# Changing a minibinder against an HTH crp-type domain-containing protein

The target was an HTH crp-type domain-containing protein from Gammaproteobacteria.

Target sequence: MGNEIAKDQQIHTLLSSYTAEELTASFLLGLSSRYARLSLSPTRFLLPMTRGDIGEYLGLTVETVSRIFTPLQKIGLTSVTNRKIELLDIQNLREIISST

Starting binder sequence: PLSEEERREAENERLSLFFSRLAVRRVMRRARENGMSREEARKEIRRLAVEIAKAIIAAQEDPYAYGIWTPEEAEAAKKAKKKKNQ

In silico complex, binder last:
Amino acid sequence: MGNEIAKDQQIHTLLSSYTAEELTASFLLGLSSRYARLSLSPTRFLLPMTRGDIGEYLGLTVETVSRIFTPLQKIGLTSVTNRKIELLDIQNLREIISST
Amino acid sequence: PLSEEERREAENERLSLFFSRLAVRRVMRRARENGMSREEARKEIRRLAVEIAKAIIAAQEDPYAYGIWTPEEAEAAKKAKKKKNQ
Repeated sequence: MGNEIAKDQQIHTLLSSYTAEELTASFLLGLSSRYARLSLSPTRFLLPMTRGDIGEYLGLTVETVSRIFTPLQKIGLTSVTNRKIELLDIQNLREIISST
Repeated sequence: PLSEEERREAENERLSLFFSRLAVRRVMRRARENGMSREEARKEIRRLAVEIAKAIIAAQEDPYAYGIWTPEEAEAAKKAKKKKNQ
């Protein structure tokens, strides 16, 4: 209950302050951190959300999410197979959100 | 004021430049670490710039293209998207 309310407030704050690519990178790095805290892989994990689901979560259209995820894959920062995502270059993902 | 198409093209150009700069940083870092020649690095950067531009356009035209889910799930999502837009 409390986590869902905090997530909603965080999403609204992020939408007012950040670009779509920053929101998407923060989303992936946030998942990575959660998995690391659970003693699971911070770089290879399940992401059982469609791009539309991610868009609803972040307040972005599916088209916007897609325009960000597809290039991430092409340049080699992520790799996606069978609902699993691998973060191949976490340093570069962090640079997306720190280049304000 | 810009038309919807003009806004979309401007955003695509912004994203293409953004990801191209990110690709340059990544390729140059890998070139230093792996001993890649300058010519190999330039070739890879040019290849990636083309792929980034194509990826942004493709994602605009088919946002449910394969990625995070299986091809079967991607196809179902495409059908659902068409149904909503009709």

All structures and effects on binding here are computer predictions, not measurements.

## 1. N12E

N12, in the binder's first helix, grazed target R67. Taken on its own, N12E was predicted to disfavor binding and was dropped. The variant could not be placed reliably on the target. Glutamate near arginine looks attractive, so the contacts did not explain this result.

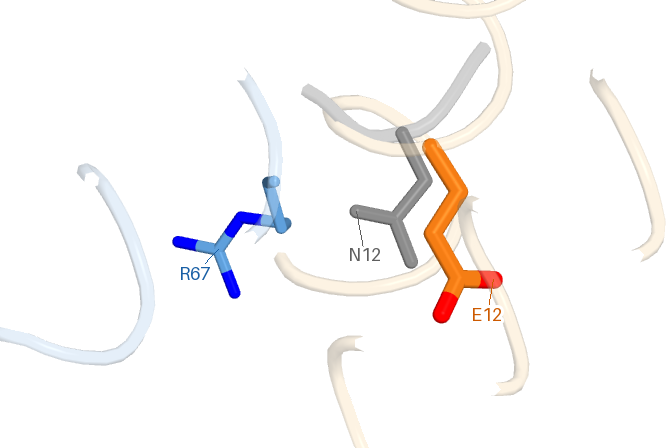
N12E near target R67, with the old side chain gray, the new one orange and target residues blue. These views use one predicted model apiece and draw its polar contacts as dashes; the text counts only contacts that most of the models share.

## 2. Y66D

The binder's loop residue Y66 brushed target R51. Y66D helped predicted binding and entered the parent sequence. The aspartate lightly touched target T70, while binder R26 gained contact with target L77 and binder T70 with target N82. A small acidic residue may have let the loop settle better against this arginine-bearing surface.

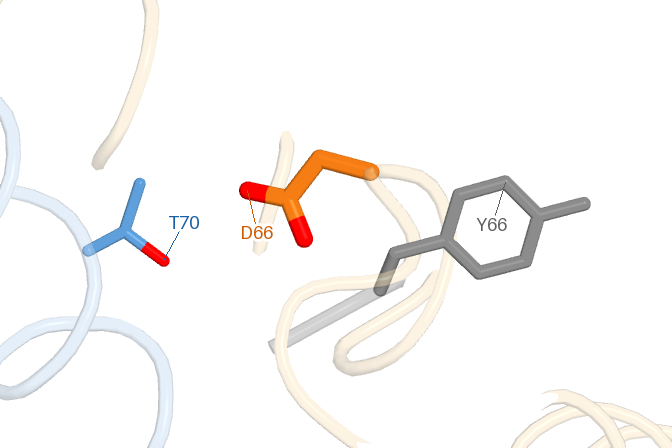
Y66D near target T70.

## 3. R14K+Q60L

Binder R14 formed a salt bridge with target E21, and Q60, in the second helix, skimmed target E63 and R67. R14K+Q60L was predicted to bind far less favorably than the parent sequence and was discarded. No dependable binding geometry emerged. Lysine's shorter reach or leucine's poor match to charged neighbors could have been responsible.

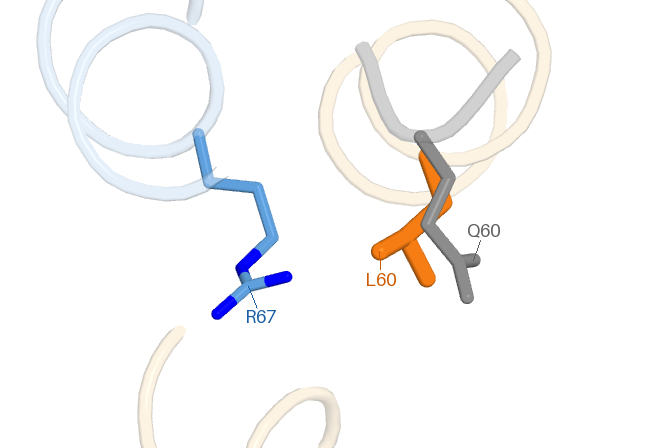
Q60L near target R67.

## 4. R8E+R14H

Binder R8 sat near the like-charged target R67, while R14 paired with target E21. Once R8E+R14H was introduced, predicted binding weakened, so neither change was kept. Binder E8 and E11 formed salt bridges with R67, and H14 hydrogen-bonded to E21. Losing the R14 salt bridge may have outweighed those gains, although neither change was tested alone.

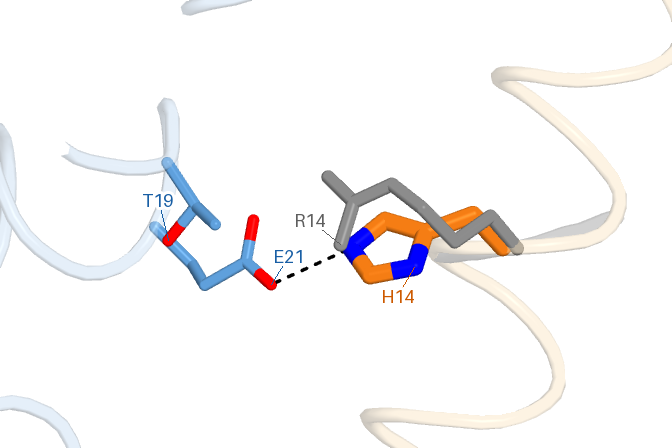
R14H near target T19 and E21.

## 5. A59Y

A59, in the binder's second helix, rested against target S66 and R67. For A59Y, predicted binding deteriorated sharply, and alanine stayed. Tyrosine touched only S66, while binder I56 lost target R67 and binder P63 lost target E63. The ring was probably too bulky for this close approach.

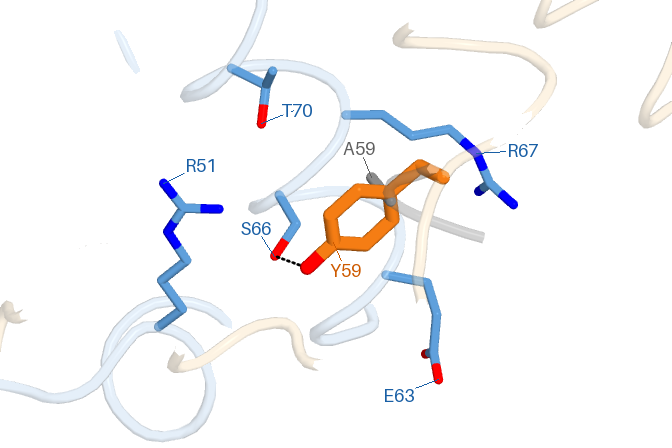
A59Y among target R51, E63, S66, R67 and T70.

## 6. A23N

A23, in the binder's first helix, lay against target I75. By itself, A23N appeared to disfavor modelled binding strongly and was rejected. The complex had no trustworthy arrangement. A larger, polar side chain probably fitted poorly against the nonpolar isoleucine.

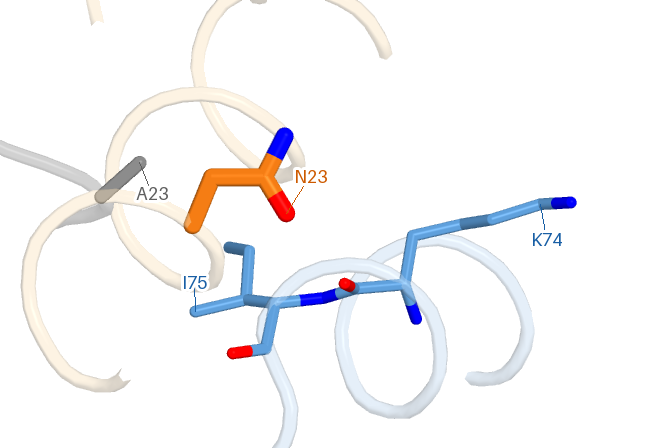
A23N, overlaid on the parent's pose, near target K74 and I75.

## 7. R29Y

Binder R29 made salt bridges with target D89 and E95 and a hydrogen bond with N92. R29Y hurt predicted binding, so arginine remained. Tyrosine found no lasting partner, although binder R25 picked up E95. This acidic patch seemed to suit a positive charge better than a neutral ring.

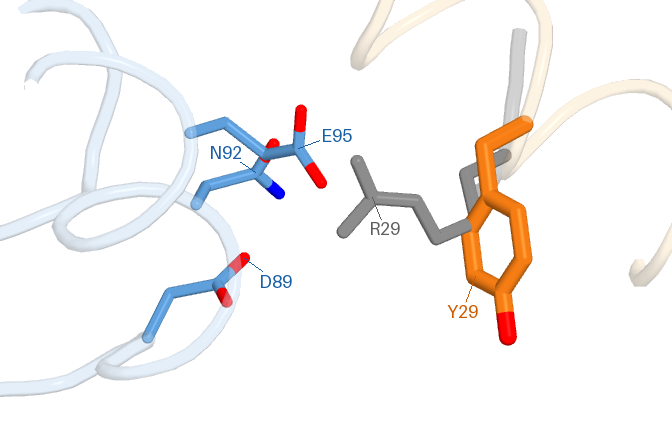
R29Y near target D89, N92 and E95.

## 8. A23S+Q60E

Binder A23 contacted target I75, and Q60 lay at the fringe of target E63 and R67. The A23S+Q60E variant was computed to bind far less favorably than the parent sequence and was set aside. Its placement was uncertain. As with A23N, polarity beside I75 may have been costly, but Q60E could also have contributed.

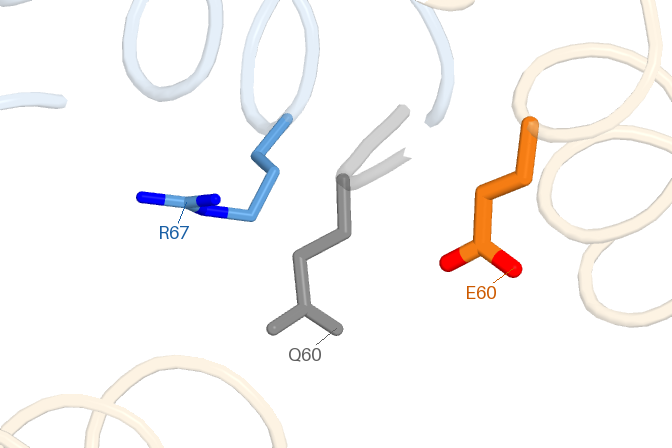
Q60E, overlaid on the parent's pose, near target R67.

## 9. P63F

The binder's loop residue P63 nestled against target V62 and E63, with backbone hydrogen bonds to target R51 and S66. With P63F, the design became a much weaker predicted binder, and proline was retained. Phenylalanine still touched V62 and E63, but the hydrogen bonds disappeared. Proline's rigid ring had probably held the backbone in position to make them.

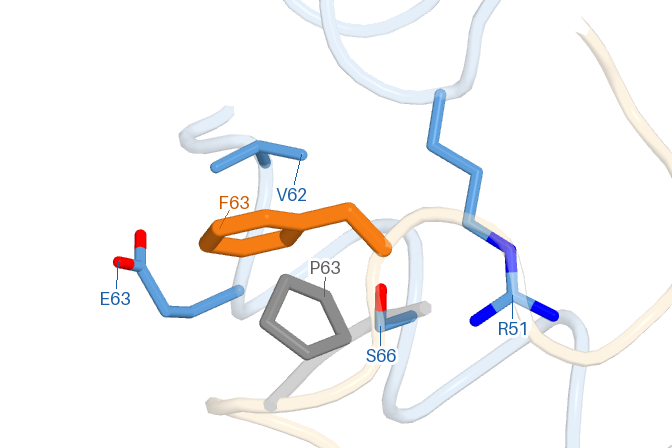
P63F among target R51, V62, E63 and S66.

## 10. F19A

F19, in the binder's first helix, covered target I68, P71, L72 and I75. For F19A, computed binding fell steeply, and the change was abandoned. Alanine only just reached P71 and I75. Removing the ring probably left this hydrophobic patch unfilled, which new contacts elsewhere did not offset.

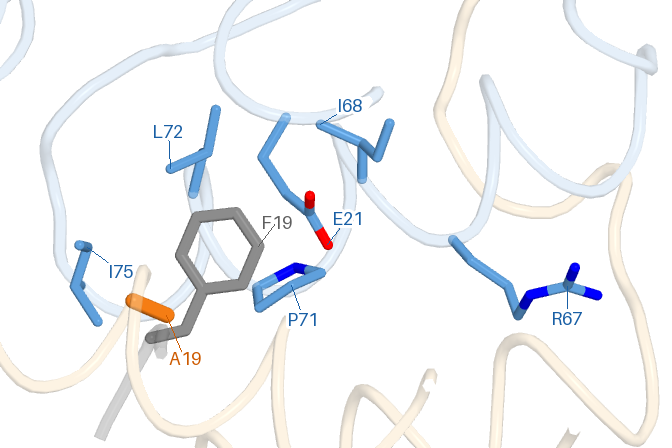
F19A near target E21, R67, I68, P71, L72 and I75.

## 11. R26V+A76E

Binder R26 hydrogen-bonded to the backbone of target I75 and G76, touched L77 and paired with D89. A76, in the binder's third helix, had no regular partner. Taken together, R26V+A76E appeared to favor modelled binding and joined the parent sequence.

Valine lay against target I75, L77 and N92, while binder R30 took over the backbone hydrogen bonds. E76 remained unengaged. Extra nonpolar contact with the hydrogen bonds preserved was a plausible reason, but the two changes were not separated.

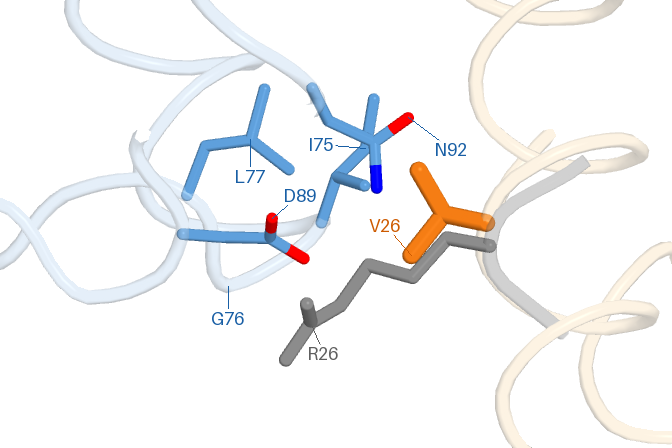
R26V among target I75, G76, L77, D89 and N92.

## 12. L48I

L48, in the binder's second helix, leaned on target K74. L48I hurt predicted binding and was not adopted. Isoleucine touched target I75 instead, and binder A55 also lost K74. Branching near the backbone may have altered how the helix sat.

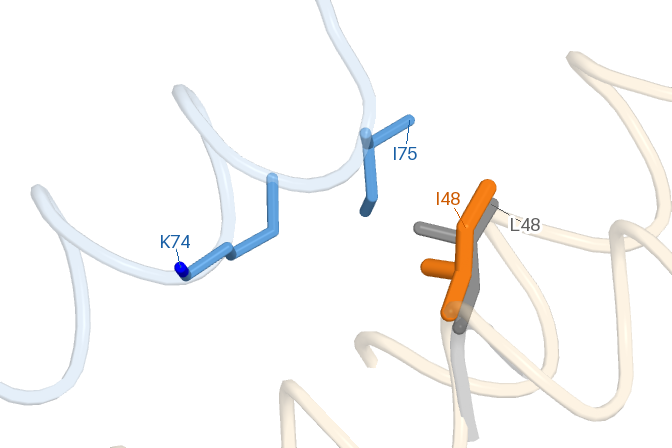
L48I near target K74 and I75.

## 13. L48M

L48M replaced the same binder leucine beside target K74. This variant was predicted to bind less favorably than the parent sequence, so leucine stayed. Methionine also shifted to target I75. Since it is unbranched, branching could not explain both results, and leucine's particular shape probably just fitted best.

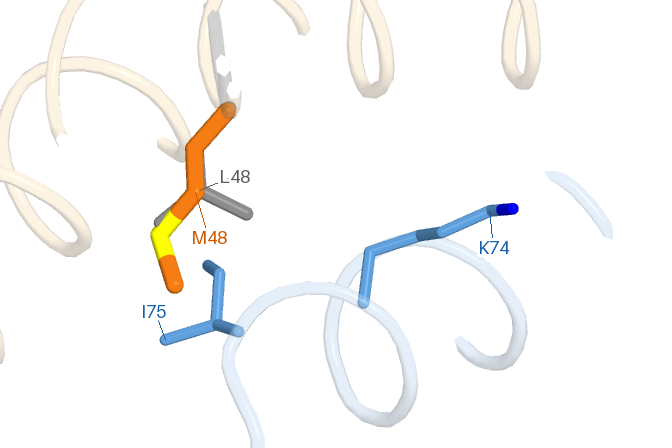
L48M near target K74 and I75.

## 14. T70D

The binder's loop residue T70 touched target R83. Once T70D was introduced, predicted binding was about the same, and the parent sequence stood. Aspartate kept the contact and added a salt bridge to R83. The cost of stripping water from the charges may have cancelled that gain.

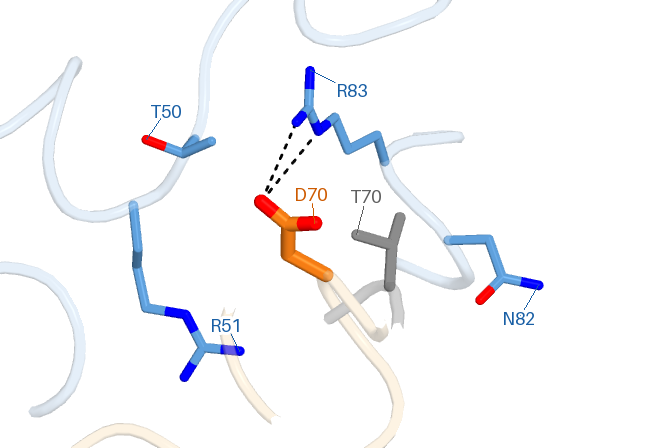
Binder change T70D near target T50, R51, N82 and R83.

## 15. A80Y

A80, in the binder's third helix, made no sustained contact with the target. For A80Y, predicted binding improved, and it was carried forward. Tyrosine reached target V62 and E63 and hydrogen-bonded to E63, while binder E76 bonded to the backbone of target G52. This wider interface apparently outweighed the loss of salt bridges to target E95 and of binder L48's contact with target K74.

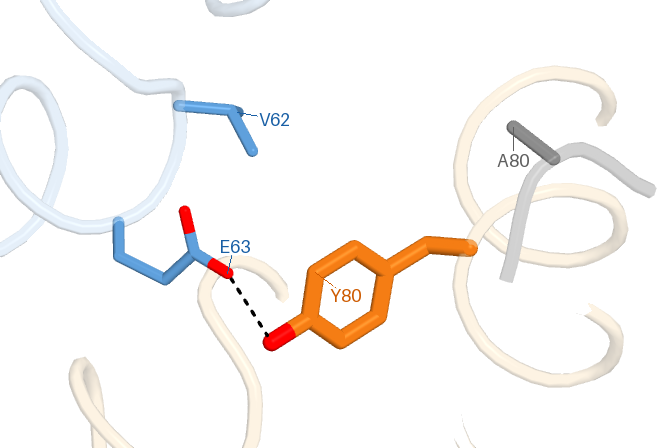
A80Y near target V62 and E63.

## 16. A55T

A55, in the binder's second helix, sat against target T70 and K74. Alone, A55T appeared roughly neutral for modelled binding and was not kept. Threonine added contact with target P71, but binder D66 lost its hydrogen bond to target T70, perhaps an even trade.

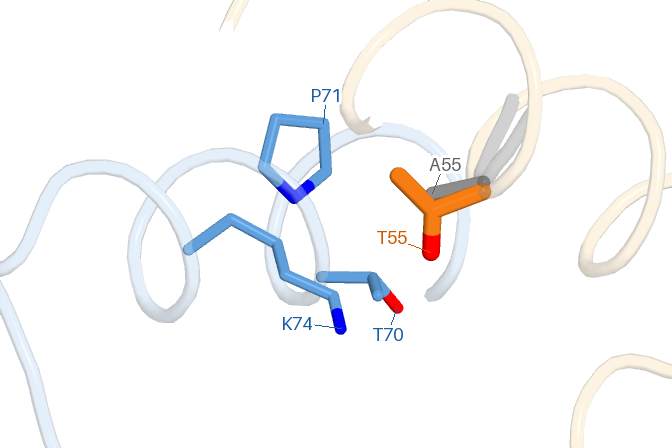
A55T near target T70, P71 and K74.

## 17. L22I+E51M

Binder L22 contacted target I75 and I96, and binder E51 formed a salt bridge with target K74. L22I+E51M hardly changed predicted binding, leaving the parent sequence in place. Isoleucine additionally reached target L77 and N92, and methionine lay along K74 without the charge pairing. Gains and losses may have balanced.

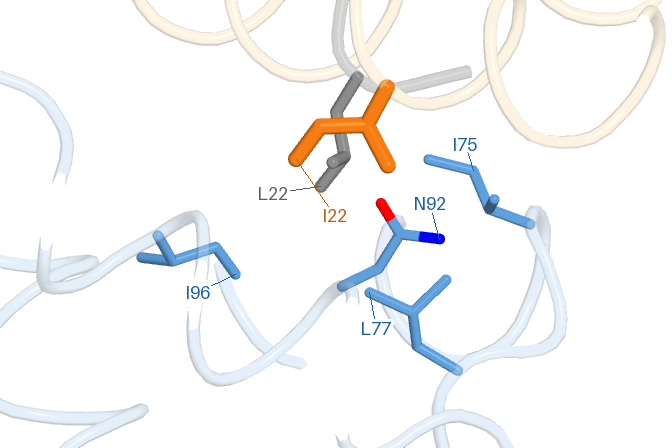
L22I among target I75, L77, N92 and I96.

## 18. F18W+Y80V

Binder F18 rested on target E21 and I96, while Y80 engaged target V62 and E63. F18W+Y80V was predicted to bind far less favorably than the parent sequence and was discarded. Tryptophan lost I96, and valine no longer reached the target. Removing the tyrosine probably hurt, given the A80Y result, but tryptophan's share was unknown.

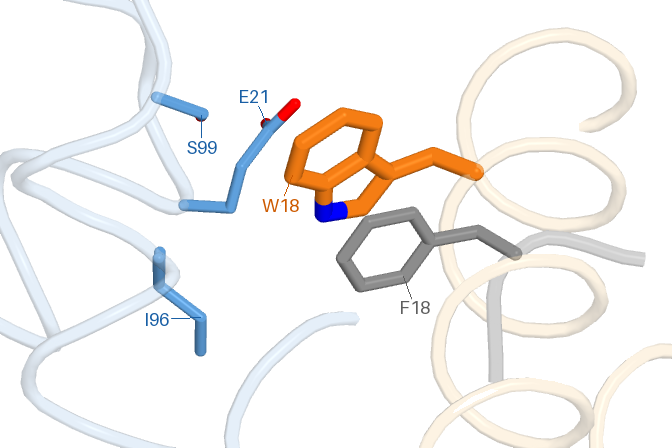
F18W near target E21, I96 and S99.

## What this target wants from a binder

The best design carried R26V+Y66D+A76E+A80Y. Its interface was modelled with confidence, and its predicted binding was far better than the starting binder's.

Final sequence: PLSEEERREAENERLSLFFSRLAVRVVMRRARENGMSREEARKEIRRLAVEIAKAIIAAQEDPYADGIWTPEEAEEAKKYKKKKNQ

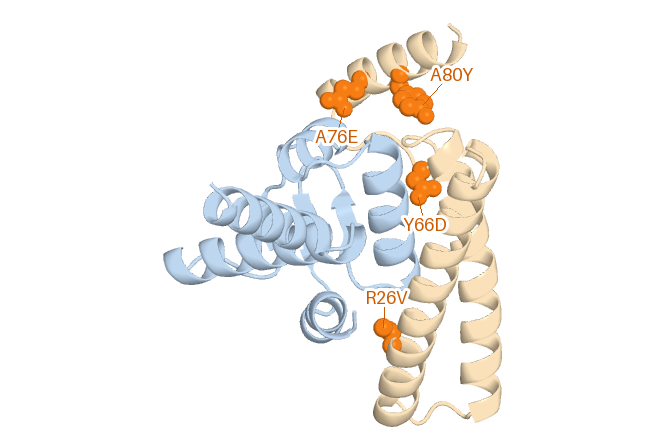
The final complex, with the target pale blue, the binder pale orange and side chains that differ from the start as orange spheres.

The predictions favored a hydrophobic center, with a large ring at binder F19 covering target I68, P71, L72 and I75. Binder L15, F18, L22, V26, I52 and I56 extended that nonpolar surface, and leucine was preferred at 48. Close approaches called for small side chains, with alanine at 23 and 59, although 55 tolerated threonine.

Around the center, the models favored proline at binder position 63 for its backbone hydrogen bonds, aspartate at 66, and tyrosine at 80 to reach target V62 and E63. The best design also retained arginines at 14 and 30, facing target E21 and D89. Arginine beat tyrosine at 29, though its salt bridges later faded.

The predictions argued against shrinking F19, adding bulk at 59, placing polar groups at 23 or replacing P63 with an aromatic residue. An added salt bridge did not by itself ensure better predicted binding.